User: How can a nanobody grip a patch of helices where greasy leucines lie among polar side chains and exposed backbone, all of which water is happy to solvate? The target is an FCP1 homology domain-containing protein from Bacteroidota.

Target: MIRLYLDIDGVLLTAKHTQAAPNVDEFVAFVTANFECYWLTTHCKSNSDSALNYLSHFLLPETLEKLRQSVQPTSWDTLKTEAINLNSDFYWLDDQPFQSEISYLQRNDVGNRLLIVNLNRPNELLTVQATLQQKLHVELQS

Starting nanobody: QVQLVESGGGLVQPGRSLRLSCAASGYTITYALLAWYRQAPGKQRELVASISSSGSTEYADSVKGRFTISRDNGKNTVYLQMNSLKPEDTAVYYCNVGAGKYWGQGTQVTVSS

Here is the predicted structure of the unmutated complex.
């Protein structure tokens, strides 16, 4: 299965005037159905409770429950890339990764596995969903 | 809790048709990528057909024009219509839900004179 590393702010929640991202309910249903999902966020420190508590203020209970059941925690200290298994088939969704994180992925020939999300674009999560759907089709061929 | 039940396999003569069904329980397929795989004895499992949540389909070259994958989200079921069957289609057919997340037990399809 493909691993999907999820940020919260700027991906599932808008960054300004924090609220549920447009189309987040369908997006969460899609990614939790098809990917091995992991939290990669400052809201997650070794377990998912902090991330889920934060999201509970903004997301519908049904969507929160899908995330609770399916998204696994990560542990990292300084850089999110510390938690990424580079030997896995993975994608990482983030709105503002550090330049050092981008460079690290590029040096390891996996720079195309970072998908930068910009919720200011119309229908951004649906566009990201279509991109991920195409990657799933390619993975089935192997 | 999640169960996938394949049905519709059997022994048929070349040129005939079969329709495979895979009914899911304990899991809602609506947003899942659905696929049929097959494995002949001594061979690696291969993708036969897939259908995305939006209805987009892909087929192995060996089955294009003969096989059709479809989904009925209301019945929580995925289908494989297999027409113009050939002896080389003989295999155990497996349904797959969620891009490798859940697998059926398999149903045997045998095409022989």

Expert: It has to cover the nonpolar surface while replacing the hydrogen bonds that polar groups give up with water. Every structure and binding change here is a computational prediction, not an observation. Numbering runs sequentially along each chain, without an antibody scheme.

User: Is L33Y+K101T in the binder tolerated without loss of affinity?

Expert: No, predicted affinity falls sharply. In the starting design, L33 of CDR1 rests against target L136 and L140, and its backbone hydrogen-bonds to target N34. K101 of CDR3 contacts target M1 and A33 and bonds to the backbone of T32. The variant has no reliable placement. Tyrosine may be too bulky or threonine too short, but this step cannot separate them.

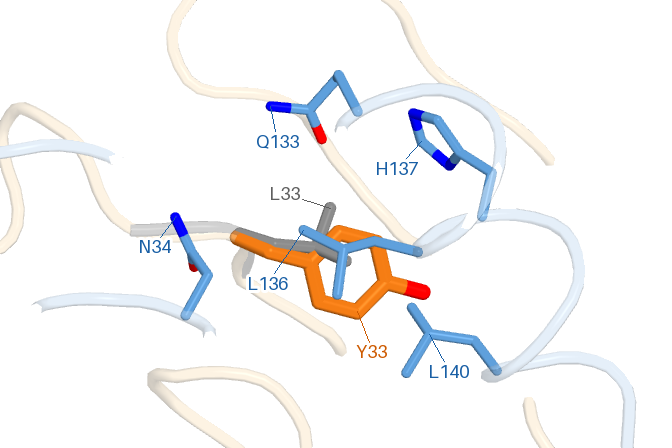
L33Y, overlaid on the earlier pose near target N34, L136 and L140, with the old side chain gray, the new one orange and target residues blue. These views use one predicted model apiece and draw its polar contacts as dashes; the text counts only contacts that most of the models share.

User: How would binding shift if the binder took on G98N?

Expert: It would likely weaken a great deal. G98 in CDR3 only grazes target M1, A33 and N34, and with asparagine no dependable pose emerges. Glycine may be needed for its small size or its backbone freedom.

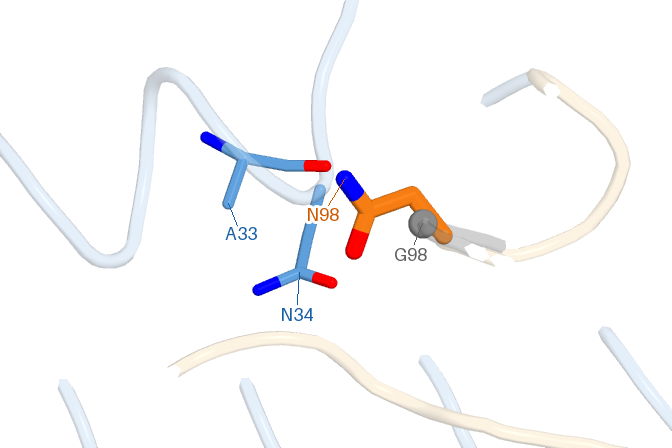
G98N, overlaid on the earlier pose beside target A33 and N34.

User: Would Y31K be a step backward?

Expert: Yes, predicted binding worsens greatly. Y31 in CDR1 lies against target E26 and A29, with a backbone hydrogen bond to N34. Lysine might seem a good partner for E26, yet the complex becomes uncertain. Presumably a charged tip is a poor substitute for a ring covering this helix.

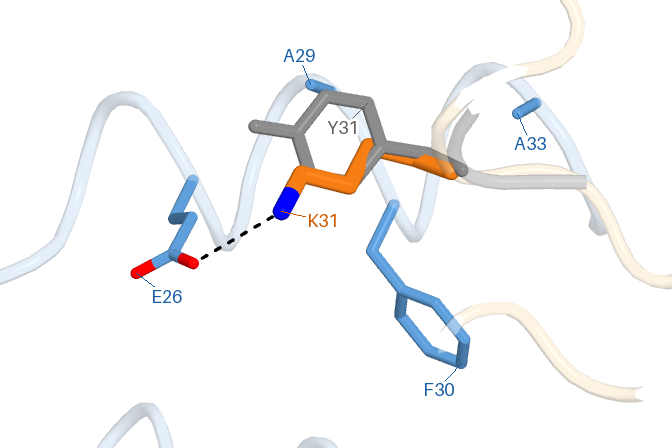
Y31K beside target E26, A29, F30 and A33.

User: Can the binder take L33S without losing affinity?

Expert: No, the predicted loss is large. Serine keeps the backbone bond to target N34 and adds another to that residue, while binder E58 gains a bond to target H137. But the contact with target L136 and L140 disappears, which suggests that hydrogen bonds cannot pay for uncovering those leucines.

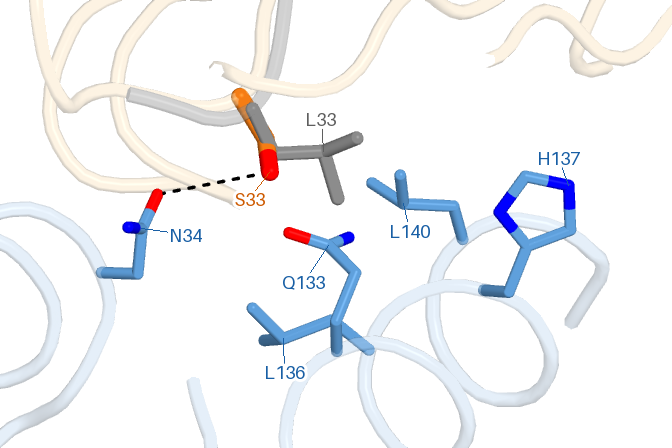
L33S among target N34, L136, H137 and L140.

User: What would A35H do to binding?

Expert: It would probably weaken it severely. Binder A35, at the end of CDR1, just brushes target L140, and the histidine variant cannot be placed with confidence. There may be no room for a polar ring there.

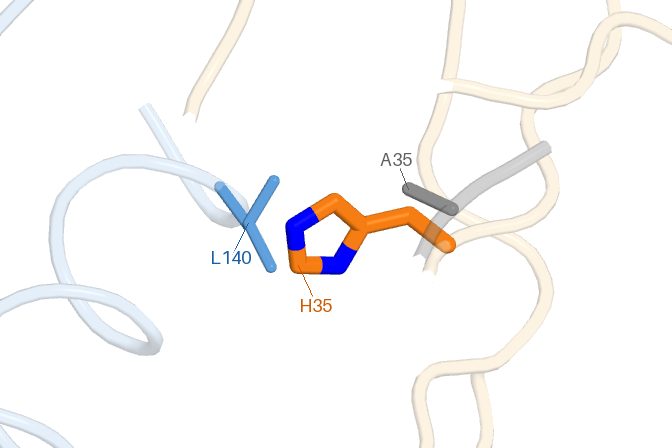
A35H next to target L140.

User: Would Y27H+Y31M set the binder back?

Expert: No, it is a predicted step forward and becomes the running best. M31 keeps the contacts with target E26 and A29 and the backbone bond to N34, and also reaches F30. H27, also in CDR1, loses the tyrosine's bond to the target A33 backbone and only skims that residue. Flexible, nonpolar methionine plausibly fits the helix better, though neither mutation is tested alone.

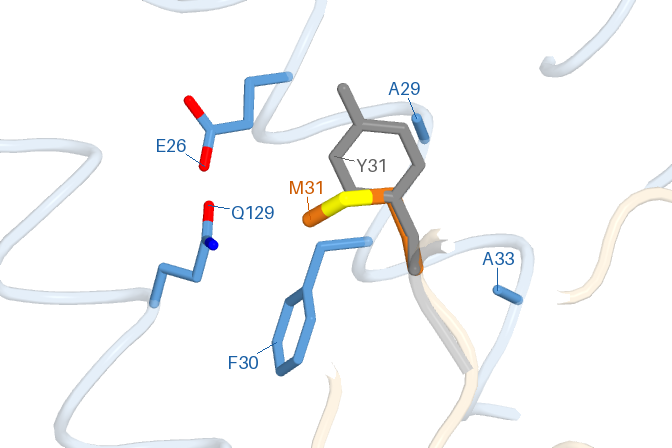
Y31M beside target E26, A29, F30 and A33.

User: With those carried forward, is S50Q+A99E tolerated?

Expert: No, computed affinity drops steeply, and no trustworthy pose remains. In the running best, S50 of CDR2 lightly touches target H137 and L140, and A99 of CDR3 sits at the fringe of target M1, N34 and L136. Both replacements are larger, and glutamate may put a charge against a leucine, but either could be responsible.

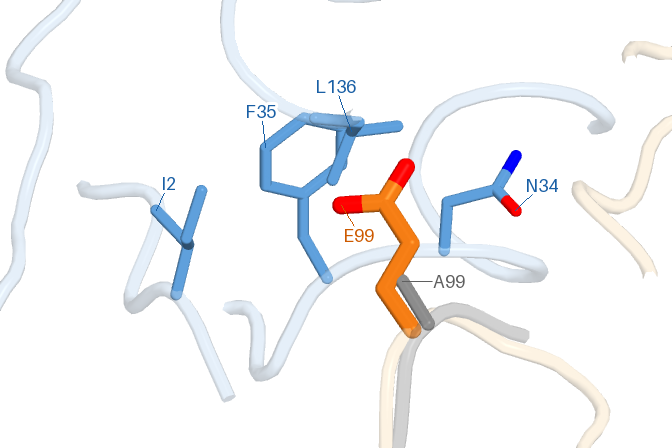
A99E, overlaid on the earlier pose near target N34, F35 and L136.

User: How would binding shift with K101R?

Expert: It would likely weaken. Binder K101 now contacts target M1, A33 and F35 and bonds to the backbone of T32 and F35. Arginine keeps those bonds and adds one to the A33 backbone, but of the close packing only M1 remains. In this setting, the lost packing seems to outweigh the extra bond, so lysine stays.

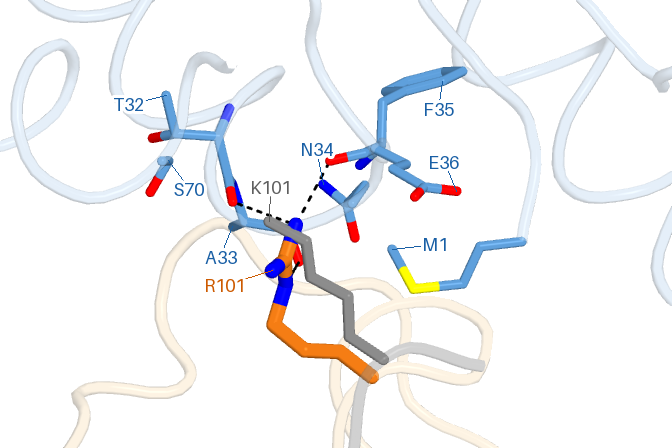
K101R near target M1, T32, A33 and F35.

User: Would G98K be a step backward?

Expert: Yes, a large one in the prediction. The glycine's faint contact with target M1, A33 and N34 gives way to a complex with no credible arrangement. Like asparagine, lysine probably demands space that this part of CDR3 lacks.

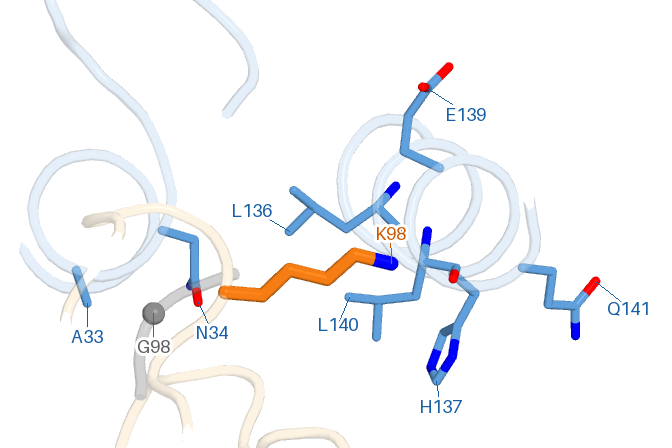
G98K, overlaid on the earlier pose near target A33, N34, L136 and L140.

User: Does affinity survive A32S+A99V?

Expert: No, it is predicted to fall heavily. S32 in CDR1 grazes target A33 and N34 much as alanine does. V99 presses on target L136 but no longer brushes M1 and N34, and binder M31 loses target E26. The binder may be nudged out of position, though these modest changes do not fully explain the loss or single out a mutation.

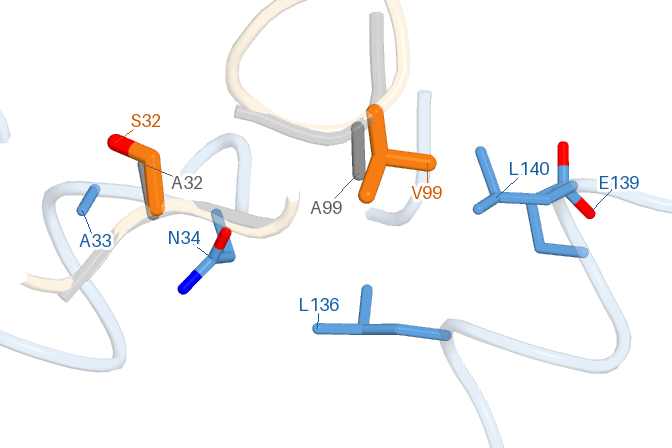
A99V and A32S near target A33, N34, L136 and L140.

User: How would binding respond to A32V?

Expert: It would likely be far weaker. Binder A32 makes only glancing contact with target A33 and N34, and valine leaves the docking unresolved. A branched side chain may crowd the helix or distort CDR1, so light contact need not mean spare room.

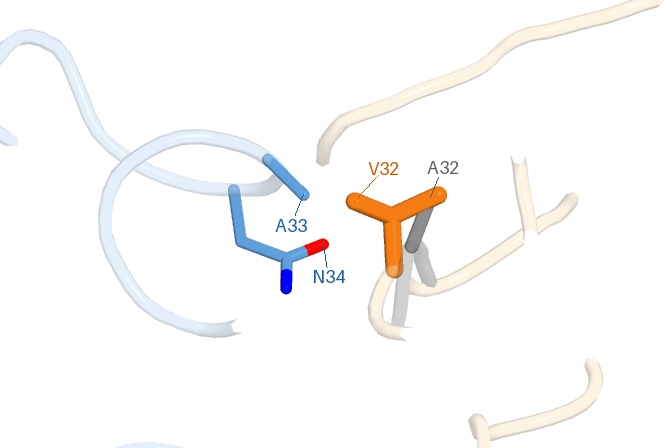
A32V, overlaid on the earlier pose beside target A33 and N34.

User: Would G98S cost the binder ground?

Expert: Yes, predicted binding worsens greatly. Serine turns glycine's faint touch into a hydrogen bond to the target A33 backbone, binder L47 gains contact with target Q141, and binder S50 bonds to target H137. However, binder M31 loses target E26, and K101 loses its bonds to the target backbone at T32 and F35. Even a small side chain here appears to displace the neighbors.

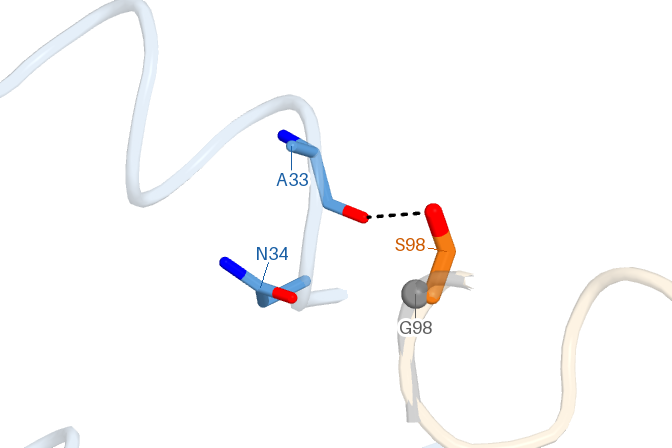
G98S beside target A33 and N34.

User: Is G100K tolerated without loss of affinity?

Expert: Yes, and predicted affinity even improves, making this the running best. G100 in CDR3 hardly reaches target M1. Lysine stretches along target E139 and L140, bonding to the backbone of E139 and S142 and to the S142 side chain. Binder framework Y37 gains a bond to the target L140 backbone and A99 settles against target L136, although S52 loses target Q133. Lysine likely suits this helix end, where free carbonyls welcome a positive hydrogen-bond donor.

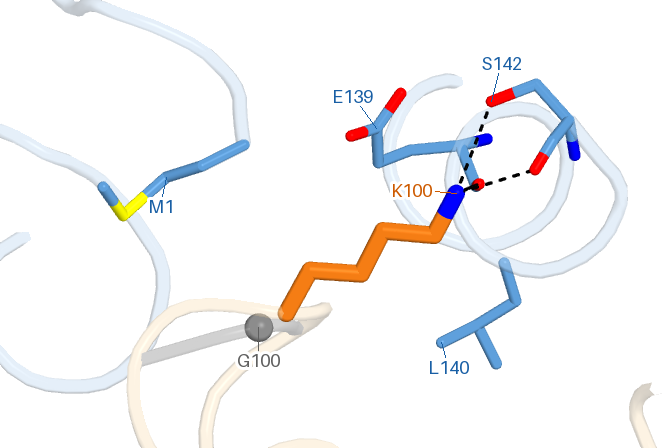
G100K near target M1, E139, L140 and S142.

User: On that design, how would binding shift with L33F+K101T?

Expert: It would probably weaken drastically. The running best has L33 against target L136 and L140 and bonded to N34, with K101 against target M1 and F35 and bonded to the T32 and F35 backbone. The variant yields no convincing pose. Both aromatic replacements at binder position 33 come with K101T, so the ring alone cannot be blamed.

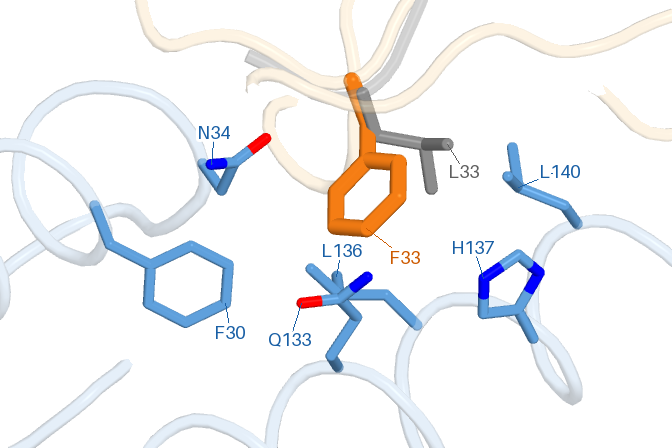
L33F among target F30, N34, L136 and L140.

User: Would K100R be a step backward?

Expert: Yes, modelled binding is much worse. Arginine forms a salt bridge with target E139 and keeps the S142 backbone bond, but gives up lysine's other bonds and its packing along E139 and L140. Binder A99 also loses target L136, while L47 and S52 pick up target Q141 and Q133. The salt bridge seems a poor trade for lysine's close fit.

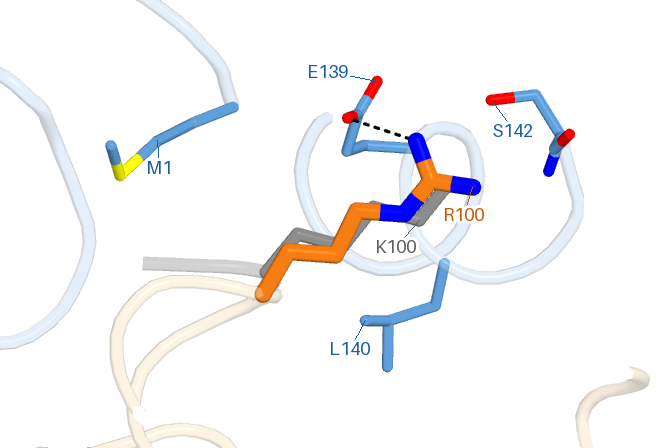
K100R near target E139, L140 and S142.

User: Is K101R tolerated with K100 in place?

Expert: Yes, and predicted affinity improves, so it becomes the running best. This time arginine keeps all of lysine's contacts, lying against target M1 and F35 and bonding to the T32 and F35 backbone. Binder H27 gains a bond to the target A33 backbone, and A99 gains contact with target E139 and L140. The earlier K101R step differs only in having G100, so K100 may seat the loop in a way that accommodates arginine.

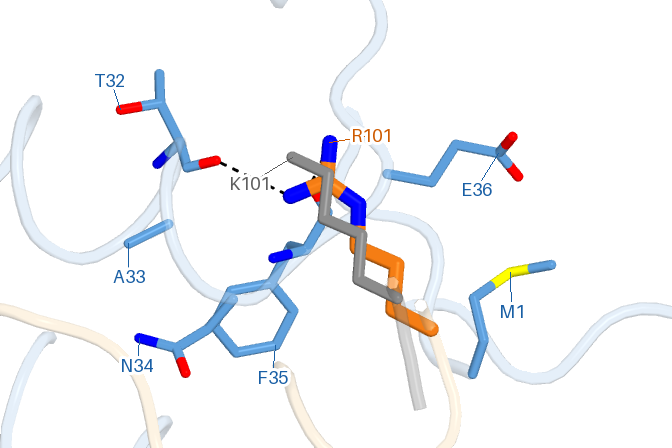
K101R near target M1, T32, A33 and F35.

User: Which design is best overall?

Expert: The one carrying Y27H+Y31M+G100K+K101R. It has a confidently modelled interface and is predicted to bind far better than the start.

Final nanobody: QVQLVESGGGLVQPGRSLRLSCAASGHTITMALLAWYRQAPGKQRELVASISSSGSTEYADSVKGRFTISRDNGKNTVYLQMNSLKPEDTAVYYCNVGAKRYWGQGTQVTVSS

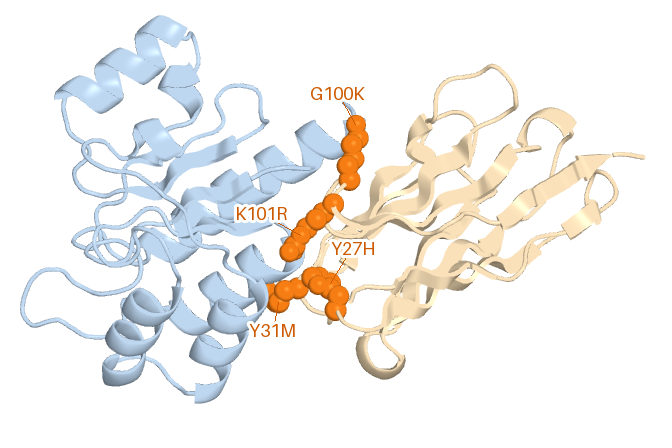
The whole final complex, with the target pale blue, the binder pale orange and side chains that differ from the start as orange spheres.

User: What does this target want from a binder?

Expert: The predictions favor nonpolar cover for its helices and hydrogen bonds to its exposed backbone. Binder L33 covers target L136, H137 and L140, helped at L140 by framework Y37 and L47. Methionine at binder position 31, introduced together with H27, covers target E26, A29 and F30, while the backbones of M31 and L33 hold target N34.

In CDR3, they favor long, positive donors: lysine at 100 for the helix end around target E139 and S142, and arginine at 101 for the target backbone at T32 and F35, but only alongside K100.

They also favor keeping binder G98, A32 and A35 small, and probably A99, which is only changed in pairs. Avoid serine at 33, lysine at 31, arginine at 100, and more generally any new hydrogen bond or salt bridge that costs close packing.